The target is Regulator, a protein from Gammaproteobacteria.

Target sequence, possibly a single domain: MKNDIGQRLREERERLGLSQVAMSDIGGVKKLTQLRYEKGDSFPDAAYLSALSRFGLDVQYVVLGIHSPENL

Starting antibody Fv, with heavy (H:) and light (L:) chains each numbered sequentially: VH: QVQLVQSGAEVKKPGASVKVSCKASGYTVLKDHISWVRQAPGQGIEWMGWIILDNGETNYAQKVQGRVTMTTDRSTSTAYMDLRSLRSDDTAVYYCARLNDRPSPSSGSEYYEAVWGQGTTVTVSS VL: DVVMTQSPLSLPVTLGQPASISCRSSQSLVFDDGFTQLNWFQQRPGQSPRRLIYKVSNRDSGVPDRFSGSGSGTDFTLKISRVEAEDVGFYYCMQYQDFTATFGGGTKVEIK

Computed backbone of the complex, before any changes:
Amino acid sequence: MKNDIGQRLREERERLGLSQVAMSDIGGVKKLTQLRYEKGDSFPDAAYLSALSRFGLDVQYVVLGIHSPENL
Amino acid sequence: QVQLVQSGAEVKKPGASVKVSCKASGYTVLKDHISWVRQAPGQGIEWMGWIILDNGETNYAQKVQGRVTMTTDRSTSTAYMDLRSLRSDDTAVYYCARLNDRPSPSSGSEYYEAVWGQGTTVTVSS
Amino acid sequence: DVVMTQSPLSLPVTLGQPASISCRSSQSLVFDDGFTQLNWFQQRPGQSPRRLIYKVSNRDSGVPDRFSGSGSGTDFTLKISRVEAEDVGFYYCMQYQDFTATFGGGTKVEIK
């Protein structure tokens, strides 16, 4: 349960093909912070999520476990 | 389920431009990278870049940077690739594709199947 | 960019016999956490490519179990345990790191 956000964040990092260092750089945090996010020990803030969303992170999926709506 | 349907074949002269369209039909995820690749006759696959349908963010391959512009039309779920200053070695089949997809919304699957358009043949000859 | 080198370029094979395709990268594809984005694609004559294997060794839905992937670091292998007529075509490895894709040069599998 407490790893649900962290696990989904890791899933999205892997989908985007990013290392933990690369994703942390985009999100404006240190690698150690990125590791803690993925373990569920702390959680990304809005600035982090906004920065990653510009490059394809599905914020709704990370936070809620529900993929963003598709526009047909 | 998800289909990428591309515009038809083009014949162009050197120095011209070509614009290929790629319409996502059925079902698409706006945050995904839509990549463009090309395959010259009898050769391998060359990646040209990607665009995000939602916000138009792009990343171009170095070899084509300066000659390519990728755009989107969100209202029609369509991506475009515009290649300028065509040369004979731009003759190829051009594909749009989702090369790395997001996990399925149901259960623990981390991936959708990769989706490729049907290809668009562009021939550049004098 | 990461360079992907495939061998062999052409692989004539007898029906029912195994086939093995090598893919080598110019740098390690293994991230600090062990993650590797290395995929294999099949392109049958006259068709668009389709993915066979993702993340080194995972078969996509609907891919026969005669296809398997393996490898780590810089060396990766696609194996077909028993080649069938429908396996004729080109095979490509692909890596995806830092928002860029790089394909190998391809391997033509054909029945001899």
């Amino acid at each position: 349960m407490k790893n649900d956000i962290g696990q989904r964040l890791r899933e999205e990092r892997e989908r985007l093909g990013l290392s933990q260092v690369a994703m942390s750089d985009i999100g404006g945090v240190k690698k150690l912070t990125q590791l803690r996010y993925e373990k569920g020990d702390s959680f990304p803030d809005a600035a982090y999520l906004s920065a990653l969303s510009r490059f394809g992170l599905d914020v709704q999926y990370v936070v809620l476990g529900i993929h963003s709506p598709e526009n047909l | 389920q998800v289909q990428l349907v591309q515009s038809g074949a083009e014949v162009k002269k050197p120095g011209a431009s070509v614009k290929v369209s790629c319409k996502a039909s059925g079902y698409t995820v706006l945050k995904d990278h839509i990549s463009w690749v090309r395959q010259a006759p009898g050769q391998g696959i060359e990646w040209m870049g990607w665009i995000i349908l939602d916000n138009g963010e792009t990343n171009y391959a170095q070899k084509v940077q300066g000659r390519v512009t990728m755009t989107t039309d969100r209202s029609t779920s369509t991506a475009y690739m515009d290649l300028r200053s065509l040369r004979s070695d731009d003759t190829a089949v051009y594909y749009c594709a989702r090369l790395n997809d997001r996990p399925s919304p149901s259960s623990g699957s981390e991936y959708y199947e990769a989706v490729w358009g049907q290809g668009t043949t562009v021939t550049v000859s004098s | 960019d990461v360079v992907m080198t495939q061998s062999p370029l052409s692989l004539p094979v007898t029906l029912g016999q195994p086939a093995s395709i090598s893919c080598r990268s110019s740098q390690s594809l293994v991230f600090d956490d062990g993650f590797t984005q290395l995929n294999w694609f099949q392109q049958r004559p006259g068709q668009s490519p389709r993915r066979l294997i993702y993340k080194v060794s995972n078969r996509d839905s609907g891919v026969p179990d005669r296809f398997s992937g393996s490898g780590s670091g810089t060396d990766f292998t696609l194996k077909i345990s028993r080649v069938e007529a429908e396996d004729v075509g080109f095979y490509y490895c692909m890596q995806y790191q830092d928002f860029t894709a790089t394909f190998g040069g391809g391997t033509k599998v054909e029945i001899k």

Every structure and binding outcome below was predicted, and none was measured.

H:E113R was predicted to outperform the starting design and became the running best. This CDR-H3 position made no steady contact with the target as either glutamate or arginine. Elsewhere, H:P105 came to rest on target Y61, and L:D32 on target S19. The charge reversal may therefore have acted indirectly, through loop shape or overall charge.

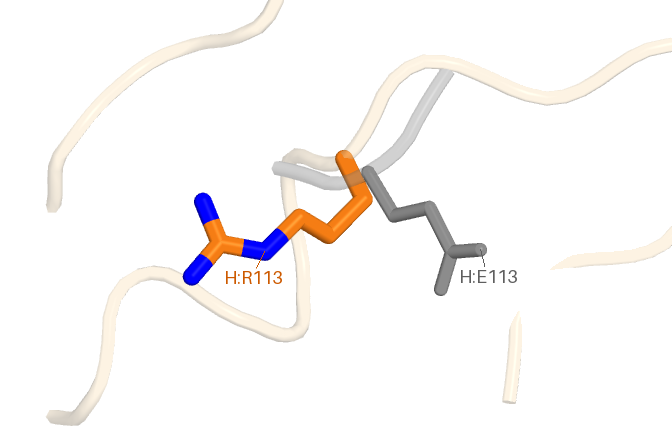
H:E113R, with no target residue near enough to draw; close-ups show old side chains in gray, new ones in orange and target residues in blue. Throughout, dashed lines are the polar contacts of just the one model drawn; the discussion ignores those that don't recur across predictions.

H:R102Y rendered the binder far less potent in the prediction and was dropped. In CDR-H3, the arginine had formed salt bridges with target E12 and D58, hydrogen-bonded to H67 and lain against R15 despite their like charge. The tyrosine mutant could not be docked with confidence. Losing the positive charge between those acids is a plausible cause.

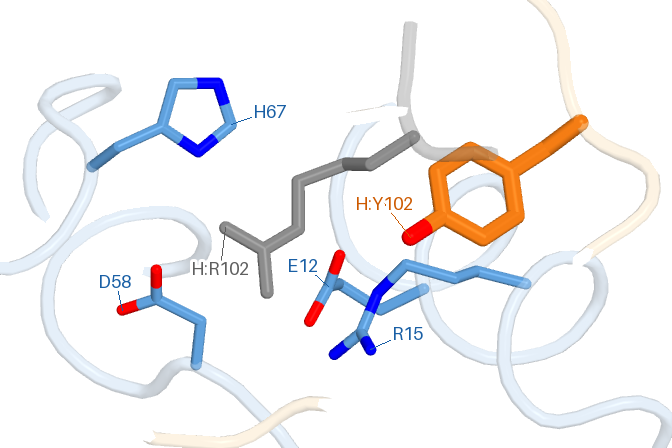
H:R102Y laid onto the earlier design's pose, with target E12, R15, D58 and H67.

The H:Y27I/H:E57R/L:D33N mutant lost predicted affinity and was set aside. In CDR-H1, isoleucine still touched target E70 but lacked the earlier backbone hydrogen bond. In CDR-H2, H:R57 traded a salt bridge with target R54 for a bond to its backbone. In CDR-L1, L:N33 gave up the salt bridge to target R13 and only grazed R10, although L:D32 took over that pairing. Removing acids from a basic surface may have hurt, but no mutation was tested alone.

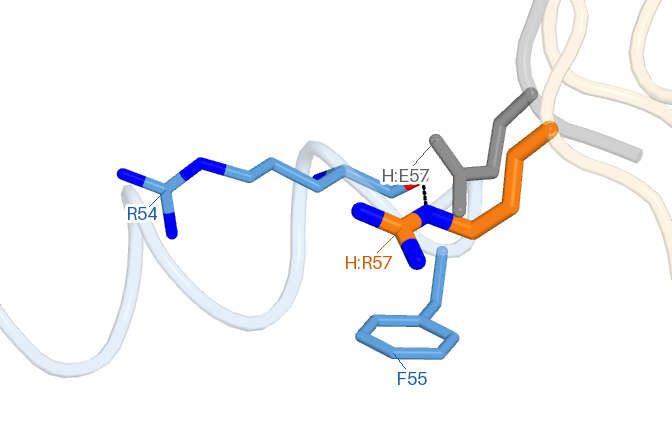
H:E57R with target R54 and F55.

Against the running best, H:Y27M/L:F35I was predicted to come out ahead, and both mutations were carried forward. The tyrosine had leaned on target E70 and hydrogen-bonded to it through the backbone, whereas methionine only brushed E70 and N71. In CDR-L1, isoleucine sat against target E14 as phenylalanine had. These contacts do not explain the gain.

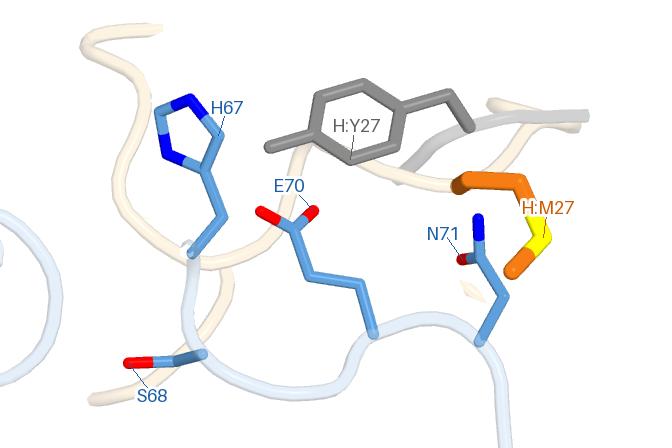
H:Y27M with target H67, S68, E70 and N71.

H:K31R/H:N100D/L:F31N left the binder with much lower predicted potency and was discarded. H:K31 in CDR-H1 had touched target D58, and H:N100 in CDR-H3 had hydrogen-bonded to the backbone of R15. L:F31 in CDR-L1 had covered the target's G17–S19 loop. No reliable binding mode emerged for the mutant, so the loss could not be traced to any one mutation.

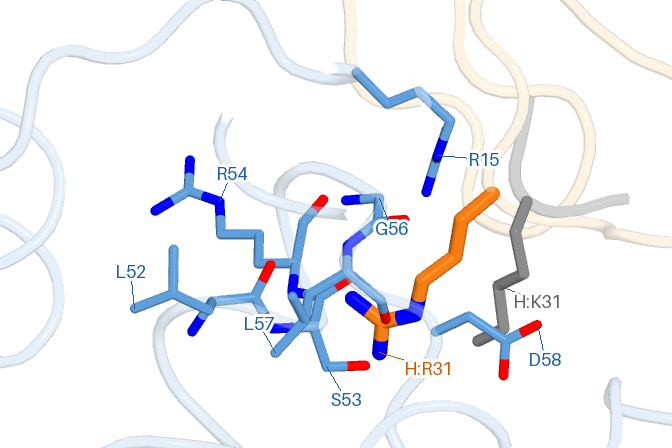
H:K31R laid onto the earlier design's pose, with target R15, L52, S53, R54, G56, L57 and D58.

The H:H33F/H:R102D/H:P103K mutant lost a great deal of predicted affinity and was not kept. H:H33 in CDR-H1 had rested on target L16 and hydrogen-bonded to the F55 backbone, a bond that a phenyl ring cannot make. H:R102 had paired with target D58, which aspartate would be expected to repel. H:P103 had nestled among target E11, E12, R15 and Y61. The mutant had no trustworthy placement, and any of these changes could have contributed.

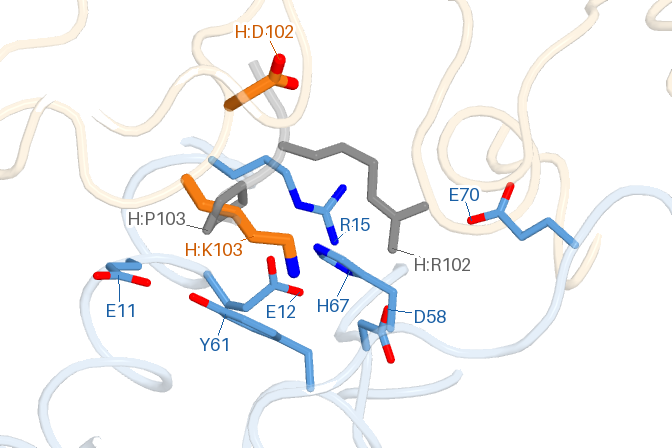
H:P103K/H:R102D laid onto the earlier design's pose, with target E11, E12, R15, D58, Y61, H67 and E70.

H:Y112I/L:D33E/L:Y96I was predicted to fall far short of the running best, which stood. In CDR-H3, position 112 lost its contact with target H67 and merely skimmed E70. L:E33 kept the aspartate's charge but held neither the salt bridge to target R13 nor the contact with Q20. In CDR-L3, L:Y96 had lain across target L16 and G17, while isoleucine scarcely reached G17. All three sites loosened, suggesting that reach and shape mattered as well as charge.

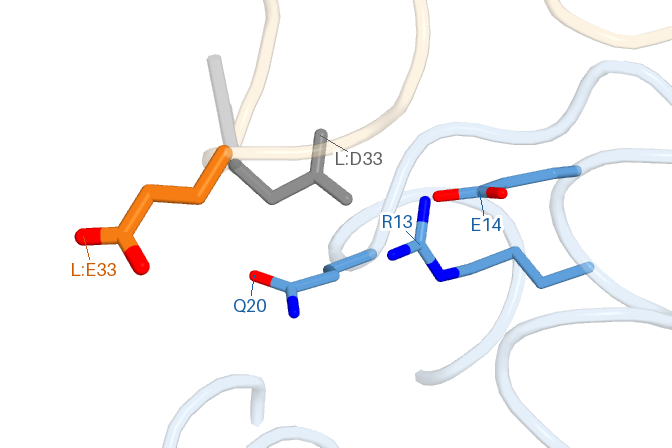
L:D33E with target R13, E14 and Q20.

H:K31R alone made the binder far less potent in the prediction and was not adopted. The lysine had touched target D58, and the arginine mutant could not be positioned with confidence. Since the positive charge was preserved, the contacts offered no clear reason for so large a loss.

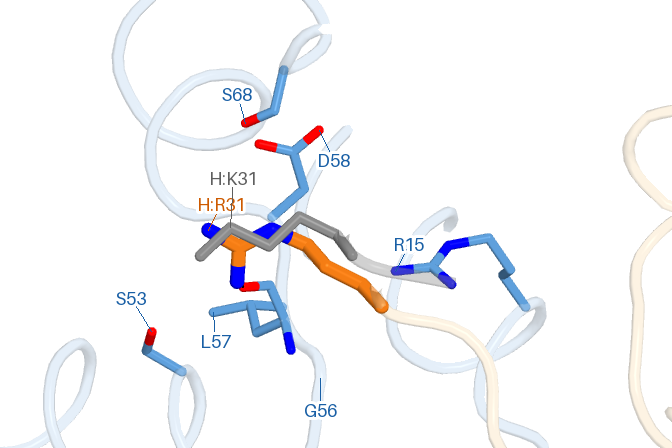
H:K31R with target R15, S53, G56, L57, D58 and S68.

The H:S106D mutant showed a large drop in predicted affinity, leaving the running best unchanged. Neither serine nor aspartate at this CDR-H3 position touched the target steadily. The only contact change was a new hydrogen bond from L:D98 to the backbone of target S19, which does not account for the result.

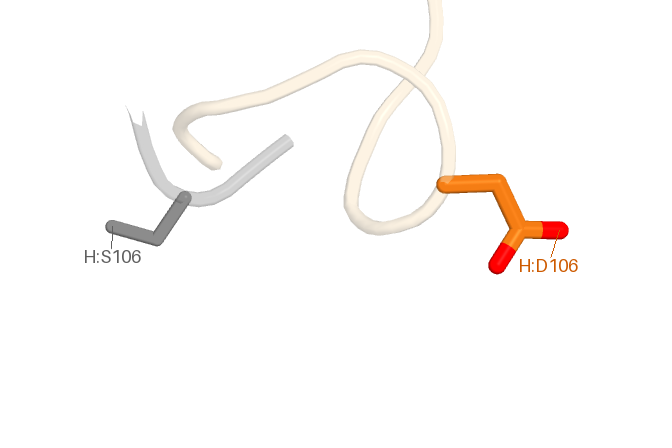
H:S106D with the old binder laid onto the new pose and no target residue near enough to draw.

Compared with the running best, H:N100D/L:I35H was predicted to perform far worse and was dropped. H:D100 replaced a hydrogen bond to the backbone of target R15 with a salt bridge to its side chain, and L:H35 stayed against E14. Meanwhile, H:H33 came off target L16 and H:P103 came off R15. The new ion pair may have come at the expense of neighboring packing, although the histidine's share is unknown.

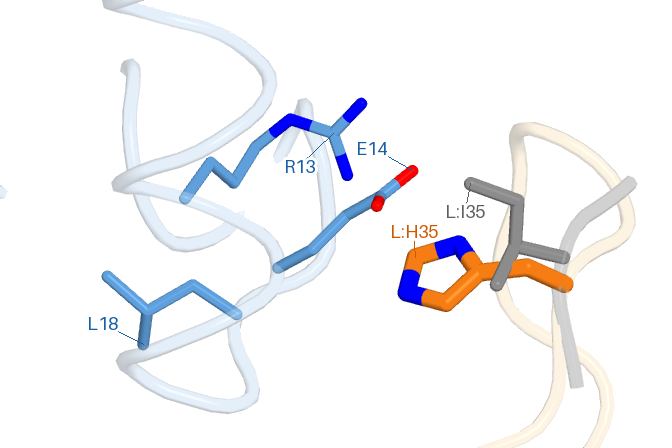
L:I35H with target R13, E14 and L18.

L:F31I lowered the binder's predicted potency and was not retained. The phenylalanine ring had spread over target G17, L18 and S19, but isoleucine made only glancing contact with R13 and L18. Nearby L:D33 also lost its contact with target Q20. This single mutation suggests that a broad, flat side chain suits the loop better than a smaller, branched one.

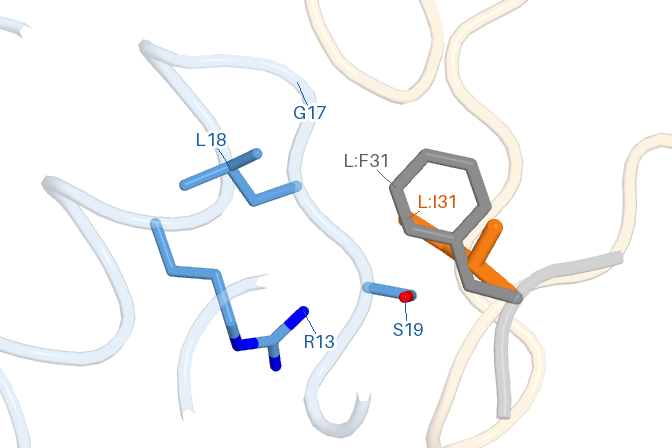
L:F31I with target R13, G17, L18 and S19.

The H:I52R/H:D101T/H:Y112F mutant lost much of its predicted affinity and was set aside. In CDR-H2, isoleucine had packed against target F55, whereas arginine turned to G56 and the R54 backbone. H:H33 lost its hold on target L16 and F55, and H:N55 lost its bond to the R54 backbone. In CDR-H3, position 101 still only grazed target R15, and position 112 still met H67. The disruption centered on F55, which makes H:I52R the likeliest cause, though it was not isolated.

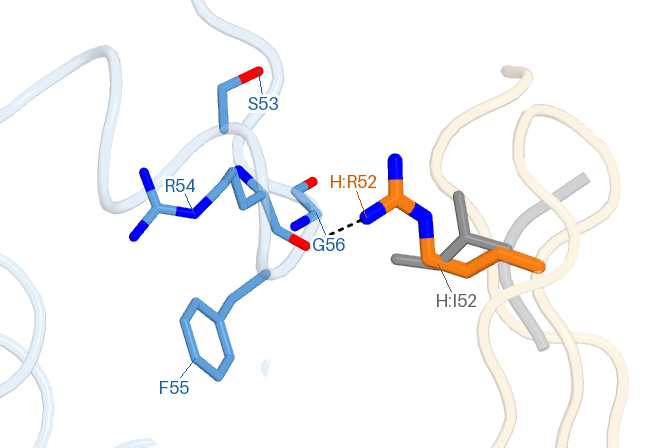
H:I52R with target S53, R54, F55 and G56.

H:R102Y/H:S104R was predicted to underperform the running best, which stayed in place. H:Y102 lost the arginine's links to target D58 and H67 and only brushed E14. H:R104 went well beyond the serine's light touch, forming a salt bridge with target E12, packing on Y61 and hydrogen-bonding to H67. However, H:P103 slipped off target E11 and R15. The loss was milder than for H:R102Y alone on an earlier background, so the new arginine may have partly replaced the old one.

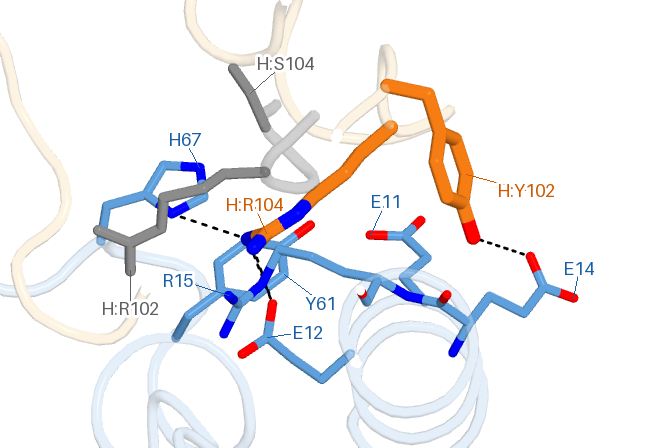
H:S104R/H:R102Y with the old binder laid onto the new pose, showing target E11, E12, E14, R15, Y61 and H67.

H:M27Y, a return to the starting residue, rendered the binder less potent in the prediction, so methionine stayed. Tyrosine packed against target E70, where methionine had only skimmed E70 and N71. The reversion showed that methionine was favored in its own right, although the contacts did not reveal why.

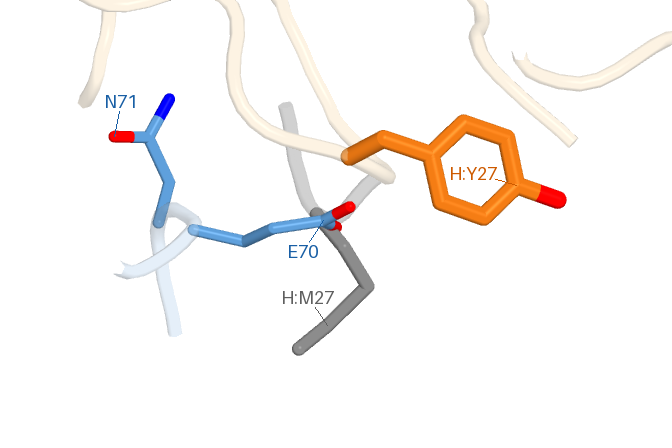
H:M27Y with target E70 and N71.

The H:I52Y/H:R102T mutant suffered a large loss of predicted affinity and was discarded. It put a bulkier ring where isoleucine had met target F55, and a short, neutral side chain where arginine had engaged D58 and H67. The complex could not be modeled with confidence, so the two effects could not be separated.

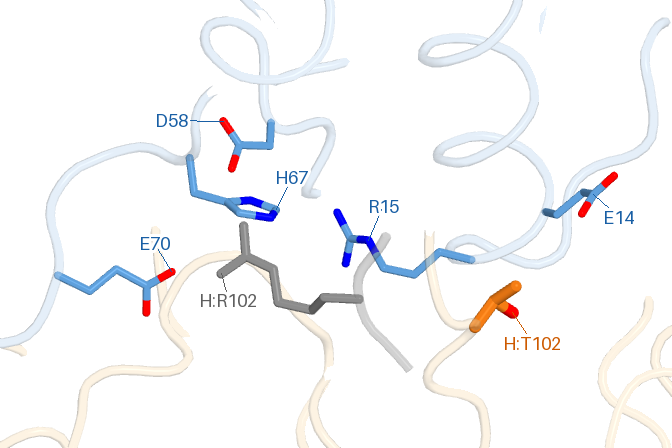
H:R102T laid onto the earlier design's pose, with target E14, R15, D58, H67 and E70.

H:K31R/H:S106D/L:Y96R was predicted to outperform the running best, and all three mutations were kept. L:R96 exchanged the tyrosine's packing on target L16 and G17 for hydrogen bonds to the backbone of R15 and L16. Arginine is well suited to the exposed carbonyls at such a helix end. H:R31 touched target G56 as well as D58, while H:D106 made no steady contact. H:N100 switched from bonding to target R15 to packing on it, H:Y111 reached H67, and H:R102 lost both its D58 salt bridge and its like-charge approach to R15. Both heavy-chain mutations had been very costly alone, so L:Y96R presumably drove the gain or changed how they were accommodated, but it was never tested by itself.

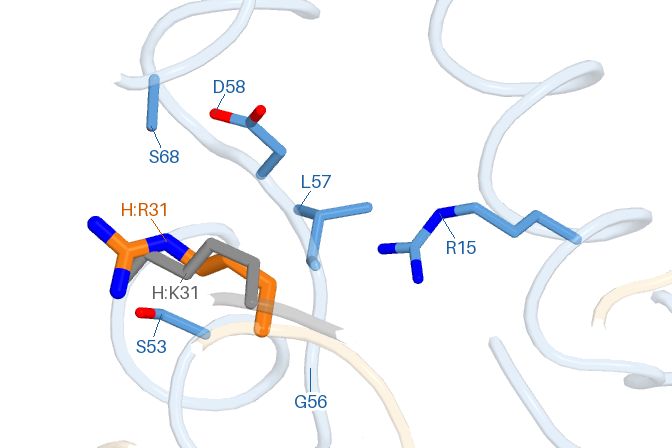
H:K31R with target R15, S53, G56, L57, D58 and S68.

The best design overall was H:Y27M/H:K31R/H:S106D/H:E113R/L:F35I/L:Y96R. It had a confidently modeled interface and was predicted to bind far better than the starting design.

Final sequence: VH: QVQLVQSGAEVKKPGASVKVSCKASGMTVLRDHISWVRQAPGQGIEWMGWIILDNGETNYAQKVQGRVTMTTDRSTSTAYMDLRSLRSDDTAVYYCARLNDRPSPDSGSEYYRAVWGQGTTVTVSS VL: DVVMTQSPLSLPVTLGQPASISCRSSQSLVFDDGITQLNWFQQRPGQSPRRLIYKVSNRDSGVPDRFSGSGSGTDFTLKISRVEAEDVGFYYCMQRQDFTATFGGGTKVEIK

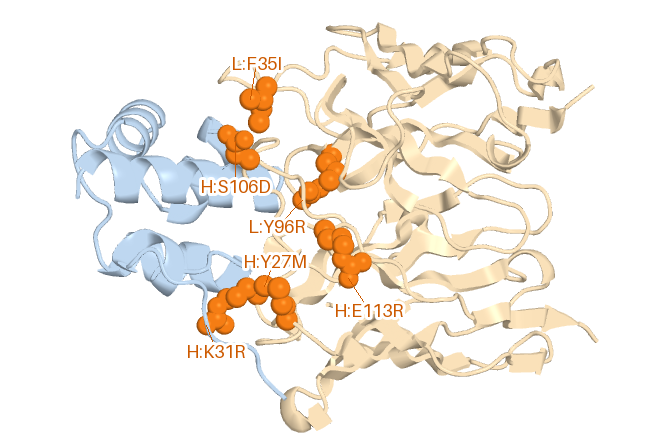
The final complex, with the target in pale blue, the binder in pale orange and side chains that differ from the start as orange spheres.

On this target, the predictions favor close coverage of the helix end and loop from E14 to S19. That means an aromatic ring at L:31, backbone hydrogen bonds from L:Q37 and L:D98 and, in the final combination, arginine at L:96. Around target F55, they favor nonpolar packing from H:I52 and L:F99, with H:H33 and H:N55 bonding to the nearby backbone. Complementary charges surround these patches: H:D32 meets target R15, H:E57 meets R54, L:D32 meets K31, L:D33 meets R10 and R13, and L:K55 meets E14. Several of these residues were never varied, so their support comes from the modeled contacts alone.

The predictions argue against shrinking L:F31 and, less directly, against altering L:D33 or enlarging H:I52. Every mutant that replaced H:R102 fared worse, even though that arginine had no steady contact in the final model. They also favor keeping H:M27 and H:R113, whose benefits the contacts did not explain, and using H:K31R and H:S106D only together with L:Y96R. A new salt bridge should not be counted as a gain when the packing around it is lost.